# Binding a methionine-rich surface of a copper-binding protein

An exposed strand flanked by loops poses two chemical problems at once: its backbone needs hydrogen-bond partners, while the nonpolar side chains around it need cover. The target, a copper-binding protein from Alphaproteobacteria, presented such a site to a 75-residue minibinder. All structures and binding outcomes described here came from computation, with no experimental measurement behind them.

Target sequence: MKKTLLAFAVLAGLTTTTASAQAGASMQGMPMKGAVKVGRGSGIVIAIDPKAAKVTIKHGPIAALSWPAMTMAFTAIPPALLKTVKVGQRVDFAMRMRGSVAEVTAIRAR

Starting binder: SLPDFHTIIEFPFDNGDVLIADVRRINGIITFDMIFKGELLERTIYRNLTEDQFTEAFMEFIKRSAEELERLKQQ

A model of the two together, with the target as the first chain:
């Protein structure tokens, strides 16, 4: 049922755990280095903001990150990538999480 | 020294509804809101995260949002 007070309180309490919970160790190449998360995805370009170097993509799952289908804005690195695509195009892209920024590092119209 | 930002992430349902993950940093305060049909389901607040800490917190928030999306789809 909506407005379940207990659920909200529990979730809020759990959120005091910082992102420092575990830098998982993967042995033999296990040590996590450079907390950079990378993935590939496909989707439709919904919006482009060239001044902010941003592209919004309604994309399917990004399996490497265990992300479901979602719509989000990415920063194009370099910004010139945005000149190769248009709103409405189906694209394949490479992305990474770099600090507070989701970045697209390669994008190709299909 | 990270700049302020505000981004909206949408997780779609087949019927056109969306689960919203609202992510913002304002004056060093980071707020993650999970919203469905105008109701706040979850709010998480951090202060002064490093870049690595933010990345992990963000990835966990996306995971929680995906789990909630699946739970809501089964209702």
């Amino acid at each position: 049922m909506k407005k379940t007070l207990l659920a909200f309180a529990v979730l809020a309490g759990l959120t005091t755990t910082t992102a420092s919970a575990q830098a998982g160790a993967s042995m033999q190449g296990m040590p996590m280095k450079g907390a950079v998360k990378v993935g590939r995805g496909s989707g439709i370009v919904i919006a482009i903001d060239p001044k902010a170097a941003k592209v919004t993509i309604k994309h399917g799952p990004i399996a490497a990150l265990s992300w479901p289908a979602m719509t989000m804005a990415f920063t194009a690195i370099p910004p010139a990538l945005l000149k190769t695509v248009k709103v409405g195009q189906r694209v394949d892209f490479a992305m990474r999480m770099r600090g507070s920024v989701a970045e697209v590092t390669a994008i190709r119209a299909r | 020294s990270l700049p302020d930002f505000h981004t909206i992430i949408e997780f779609p349902f087949d019927n056109g509804d969306v689960l919203i993950a609202d992510v913002r940093r304002i004056n060093g305060i980071i707020t993650f809101d999970m919203i469905f049909k105008g109701e706040l389901l979850e709010r998480t607040i951090y202060r002064n995260l490093t870049e690595d800490q933010f990345t992990e917190a963000f990835m966990e928030f996306i995971k929680r949002s995906a789990e909630e999306l699946e739970r809501l789809k089964q209702q």

The binder's first strand lay alongside the target's, pairing its E10 backbone with target T71. Its helix covered target L65, W67, P68 and M97 and reached the loop at G99 and S100. Each step applied swaps to the baseline, the best design up to that point.

## 1. F5Y+L41F+M59A

Binder F5, in the first strand, rested on target S100, while L41, in the fourth, grazed target F8. Helix residue M59 covered target L65 and W67. The variant was predicted to bind far worse. No reliable arrangement of the complex emerged, so lost nonpolar cover at position 59 was only one possible explanation.

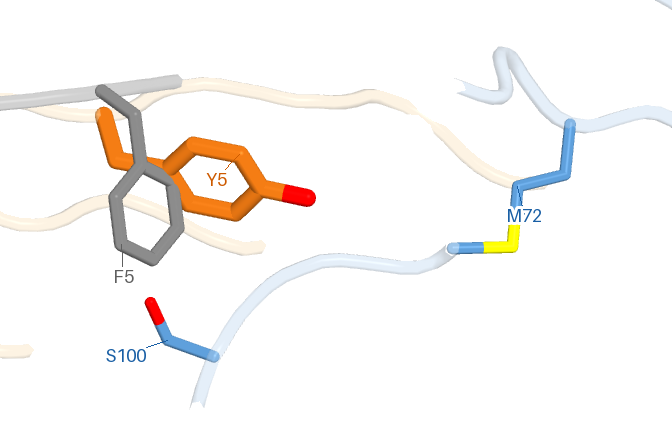
F5Y near target M72 and S100, with the old side chain gray, the new one orange and target residues blue. Throughout, dashed lines are the polar contacts of just the one model drawn; the text follows the consensus of the predictions, so the two can differ.

## 2. E39Y

In the binder's fourth strand, E39 lay against target K2 and K3. Tyrosine here was predicted to weaken binding. It found no lasting partner, and the binder moved, bringing its T55 against target K37. Removing a negative charge near lysines probably cost some attraction.

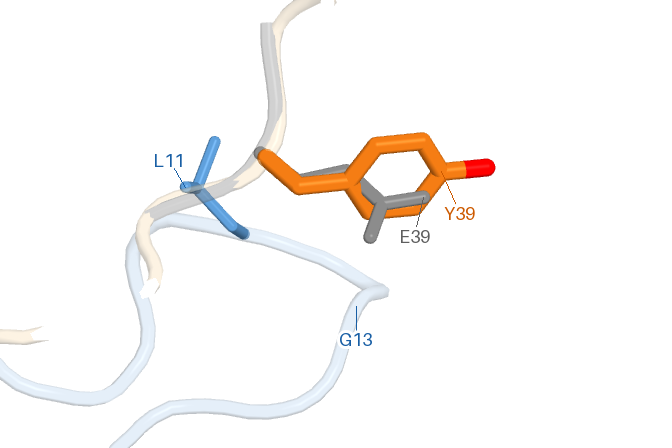
E39Y near target L11 and G13, with the old binder laid onto the new pose.

## 3. F5H

Histidine replaced the binder phenylalanine that rested on target S100. Predicted binding was essentially unchanged, and the baseline stayed. The smaller, more polar ring only brushed S100 as the binder resettled, suggesting that the original contact had been worth little.

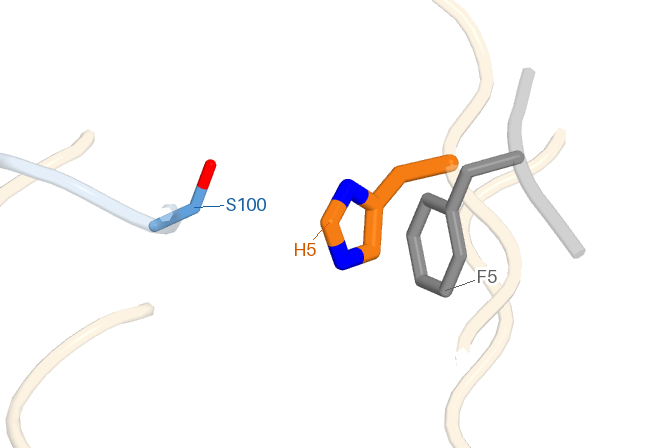
F5H beside target S100.

## 4. F11I+D52F+E56N

First-strand F11 covered target P68 and M70. On the binder's helix, D52 grazed target A35 and E56 had no regular partner. By the model, this combination was less likely to bind. I11 kept P68 but lost M70, while F52 met target P31 and A35, and N56 brushed target M30. These peripheral gains may have been poor compensation for uncovering the methionine.

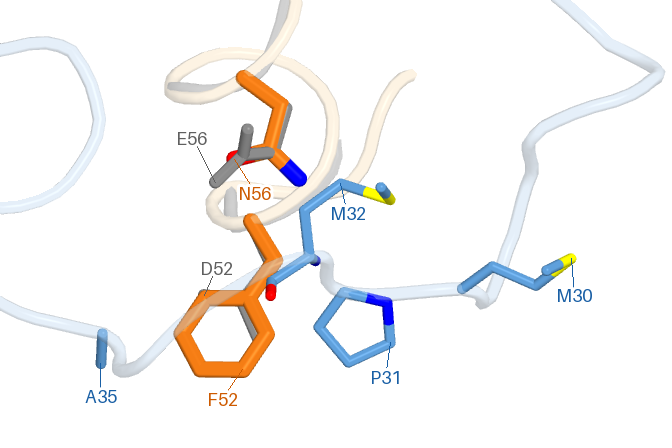
D52F+E56N near target M30, P31, M32 and A35, with the old binder superimposed on the new pose.

## 5. Q53D+I62V

Both swaps fell on the binder's helix, where Q53 made no persistent contact and I62 spanned target W67 and M70. The pair was predicted to bind worse. D53 remained unengaged, and valine, a carbon shorter, reached only W67. Lost contact with M70 was again a plausible cause, although aspartate also tends to destabilize helices.

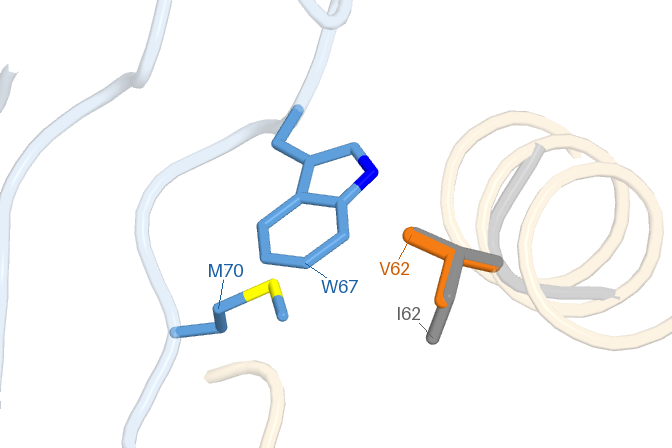
I62V with target W67 and M70, the old binder overlaid on the new pose.

## 6. I8S+L41F+T55Y

Binder strand residues I8 and L41 lightly touched target T71 and F8, respectively, and helix residue T55 hydrogen-bonded to the target's G99 backbone. These swaps were predicted to weaken binding greatly. S8 skimmed target T71 and M72, F41 had no stable partner, and Y55 leaned on target K37 and M97 without the hydrogen bond. That missing bond may have mattered, but no swap was tested alone.

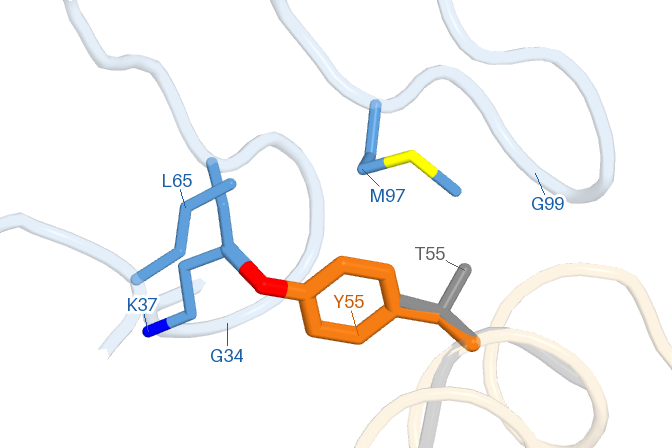
T55Y among target G34, K37, L65, M97 and G99, with the old binder laid onto the new pose.

## 7. P12G+E42D+E56D

P12, in the binder's first strand, grazed target A69 and M70; neither fourth-strand E42 nor helical E56 held a contact. The result was less likely to bind, by the model. D56 formed a salt bridge with target K37, but G12 lost contact and D42 gained none. Added flexibility or a less stable helix might have outweighed the ion pair.

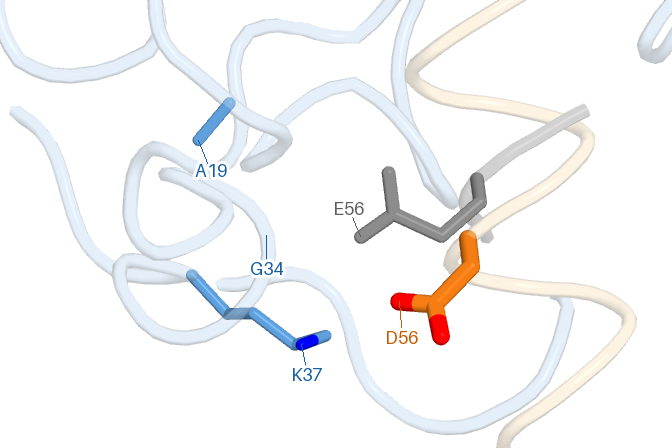
E56D with target A19, G34 and K37.

## 8. F11M+E42L

This step altered binder F11, which sat on target P68 and M70, and the unengaged E42. Binding was predicted to weaken. M11 kept both partners, L42 found none, and binder L2 reached target S100. The contacts did not explain the decline, though a rigid ring may have fitted position 11 better than a flexible chain.

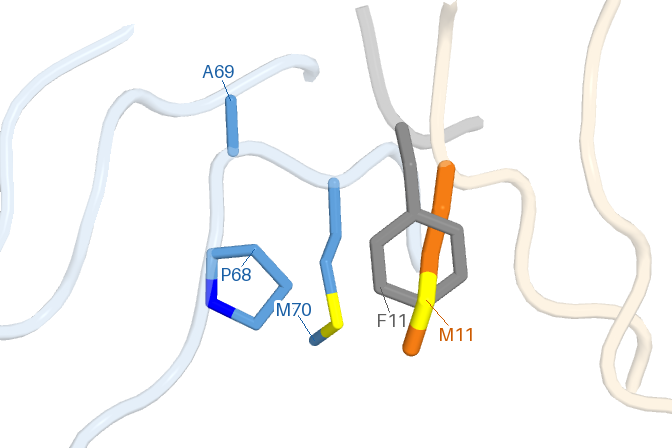
F11M against target P68, A69 and M70.

## 9. D52G+E56M+A57S

Of these binder helix residues, only D52 reached the target, with a glancing touch on A35. The variant was predicted to bind worse. The binder moved, and none of the new residues held a contact. The cost may have been indirect, since glycine and serine favor helices less than the residues they replaced.

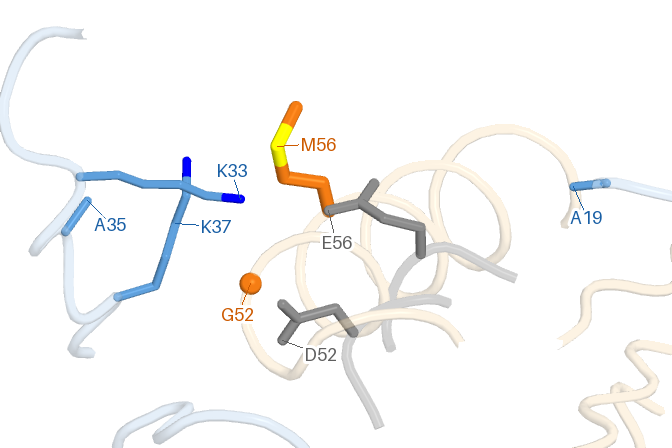
D52G+E56M near target A19, K33, A35 and K37.

## 10. F54A

F54 projected from the binder's helix onto target G99 and S100. Alanine was predicted to strengthen binding, and this variant became the baseline. The binder resettled, with a backbone hydrogen bond between its A54 and target S100, which binder F58 now also contacted. The bulky ring had probably kept the helix from sitting comfortably against the loop.

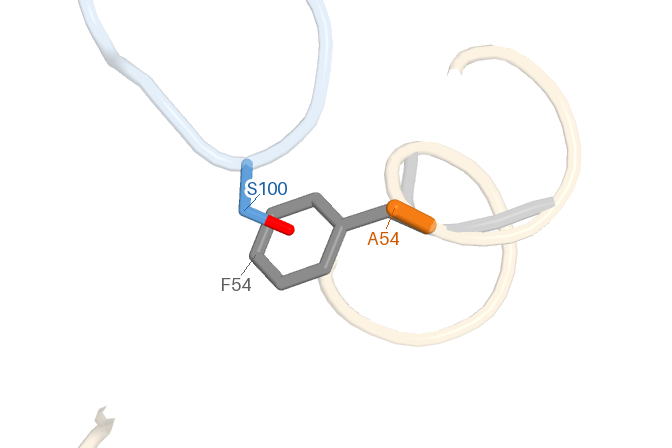
F54A beside target S100, with the old binder superimposed on the new pose.

## 11. Q53E

In the new baseline, the binder's helical Q53 brushed target T17 and M27. Glutamate left the design about as likely to bind, by the model, and was not kept. Those faint contacts disappeared, which suggested that they had contributed little.

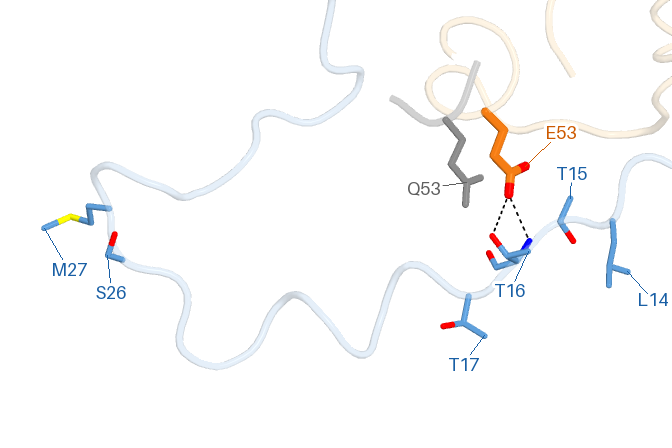
Q53E near target L14 to T17, S26 and M27.

## 12. F5D+P12G

Along the binder's first strand, F5 still rested on target S100, and P12 skimmed target A69 and M70. The double swap was predicted to bind better and was carried forward. D5 formed a salt bridge with target K54 and lay against target V101, while G12 held no contact. Binder T55 gained target M97 as the A54 hydrogen bond lapsed. Charge pairing was the likeliest benefit, although F5D was not isolated.

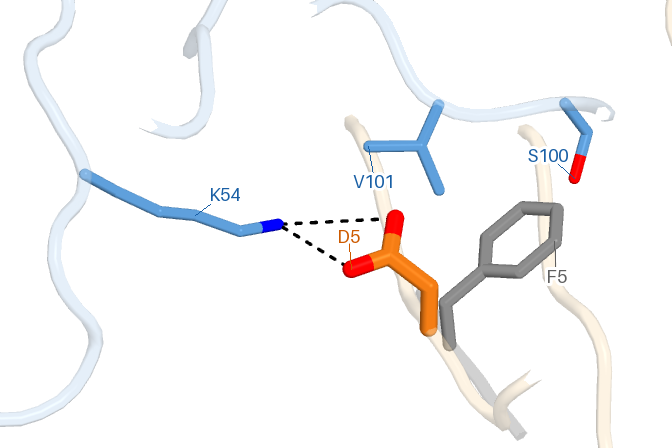
F5D with target K54, S100 and V101.

## 13. H6Y+I26K+K63R

Binder H6, in the first strand, grazed target K54; second-strand I26 and helical K63 had no regular partners. Together the swaps were predicted to weaken binding. Contacts at those positions stayed the same, but binder R25 gained a hydrogen bond to target S100 and binder T55 lost target M97. The contacts offered no clear cause.

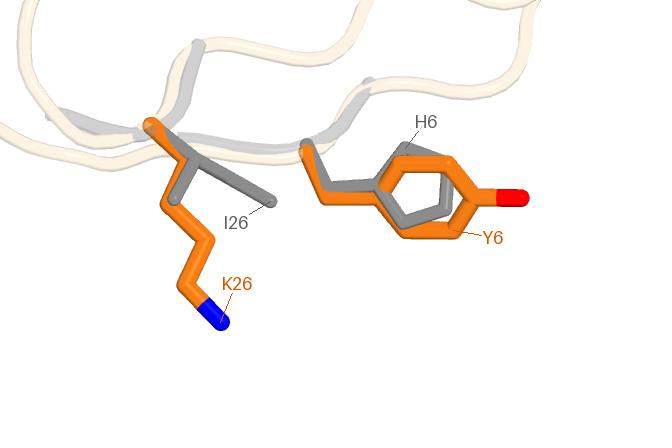
H6Y+I26K, with the old binder overlaid on the new pose and no target residue close enough to draw.

## 14. I30R+A54S+F58L

In the binder's third strand, I30 lightly touched target S100. On its helix, A54 met target G99, and F58 spanned target W67, M97 and S100. By the model, the variant was far less likely to bind. Binder R30 and R25 hydrogen-bonded to S100, S54 merely brushed it, and L58 retained it alone. Binder E51 and T55 also lost target R98 and M97, respectively. New polar bonds apparently could not replace aromatic cover of W67 and M97.

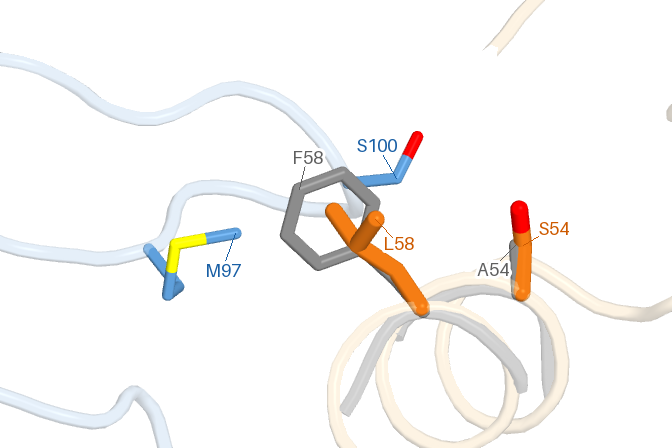
A54S+F58L near target M97 and S100, with the old binder laid onto the new pose.

## 15. T7N+G12P+R25V

First-strand T7 made only faint contact with target K54, M72 and A73, while binder G12 and second-strand R25 were unengaged. This set was predicted to bind better and became the baseline. N7 settled against target A73 and hydrogen-bonded to its backbone, and binder H6 gained a backbone hydrogen bond with target K54. The restored P12 grazed target A69 and M70, and V25 brushed target S100. Better hydrogen bonding along the strand was a reasonable explanation, though the swaps shared the credit.

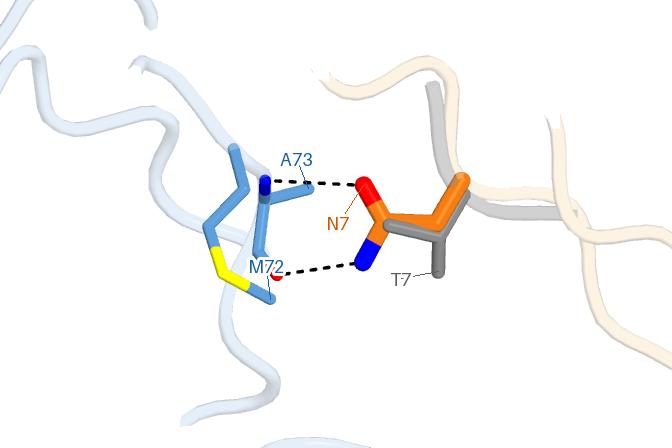
T7N beside target M72 and A73.

## 16. D5F+N7Q+Q53E

Binder D5 paired with target K54, N7 bonded to target A73, and helical Q53 had no persistent partner. Replacing them was predicted to weaken binding. F5 lay on target S100 and V101, Q7 kept the A73 bond and added target M72, and E53 stayed free. The K54 salt bridge disappeared, as did backbone bonds from binder H6 to target K54 and binder T55 to target G99. These losses probably outweighed a new salt bridge between binder E51 and target R98.

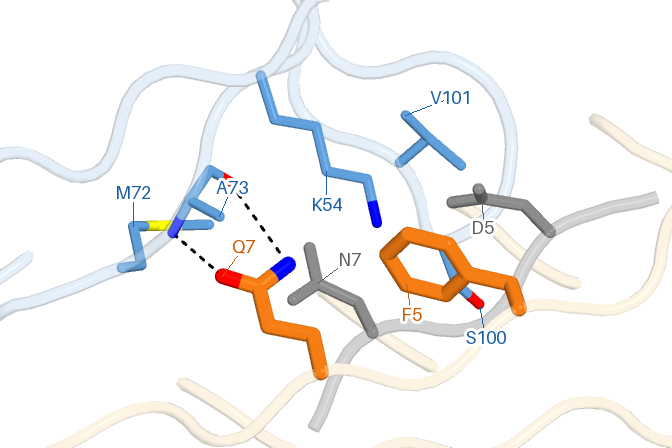
D5F+N7Q among target K54, M72, A73, S100 and V101.

## What the target wants from a binder

The best design came from step 15 and differed from the start by F5D+T7N+R25V+F54A. It was predicted to bind far better than the starting binder, with a confidently modelled interface.

Final binder: SLPDDHNIIEFPFDNGDVLIADVRVINGIITFDMIFKGELLERTIYRNLTEDQATEAFMEFIKRSAEELERLKQQ

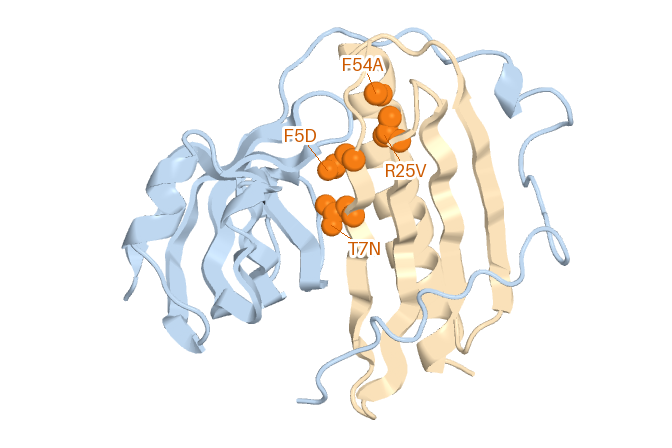
The whole final complex, with the target pale blue, the binder pale orange and side chains that differ from the start as orange spheres.

The predictions favored a nonpolar center, with binder I9, F11, F58, M59, I62 and A66 covering target L65, W67, P68, M70, M72 and M97. Every variant that replaced the ring at 11 or 58, or shortened 59 or 62, was predicted to bind worse, although each carried other swaps.

Around that center, they favored well-placed polar groups: aspartate at binder position 5 for target K54, asparagine at 7 for the A73 backbone, and threonine at 55 for the G99 backbone, supported by backbone bonds from binder H6 and E10. The clearest single preference was for small alanine over phenylalanine at binder position 54, facing the target loop.

The predictions argued against bulk at 54, tyrosine in place of E39 and, less directly, a ring at 55. Extra peripheral contacts did not rescue variants that gave up cover of the target's tryptophan and methionines.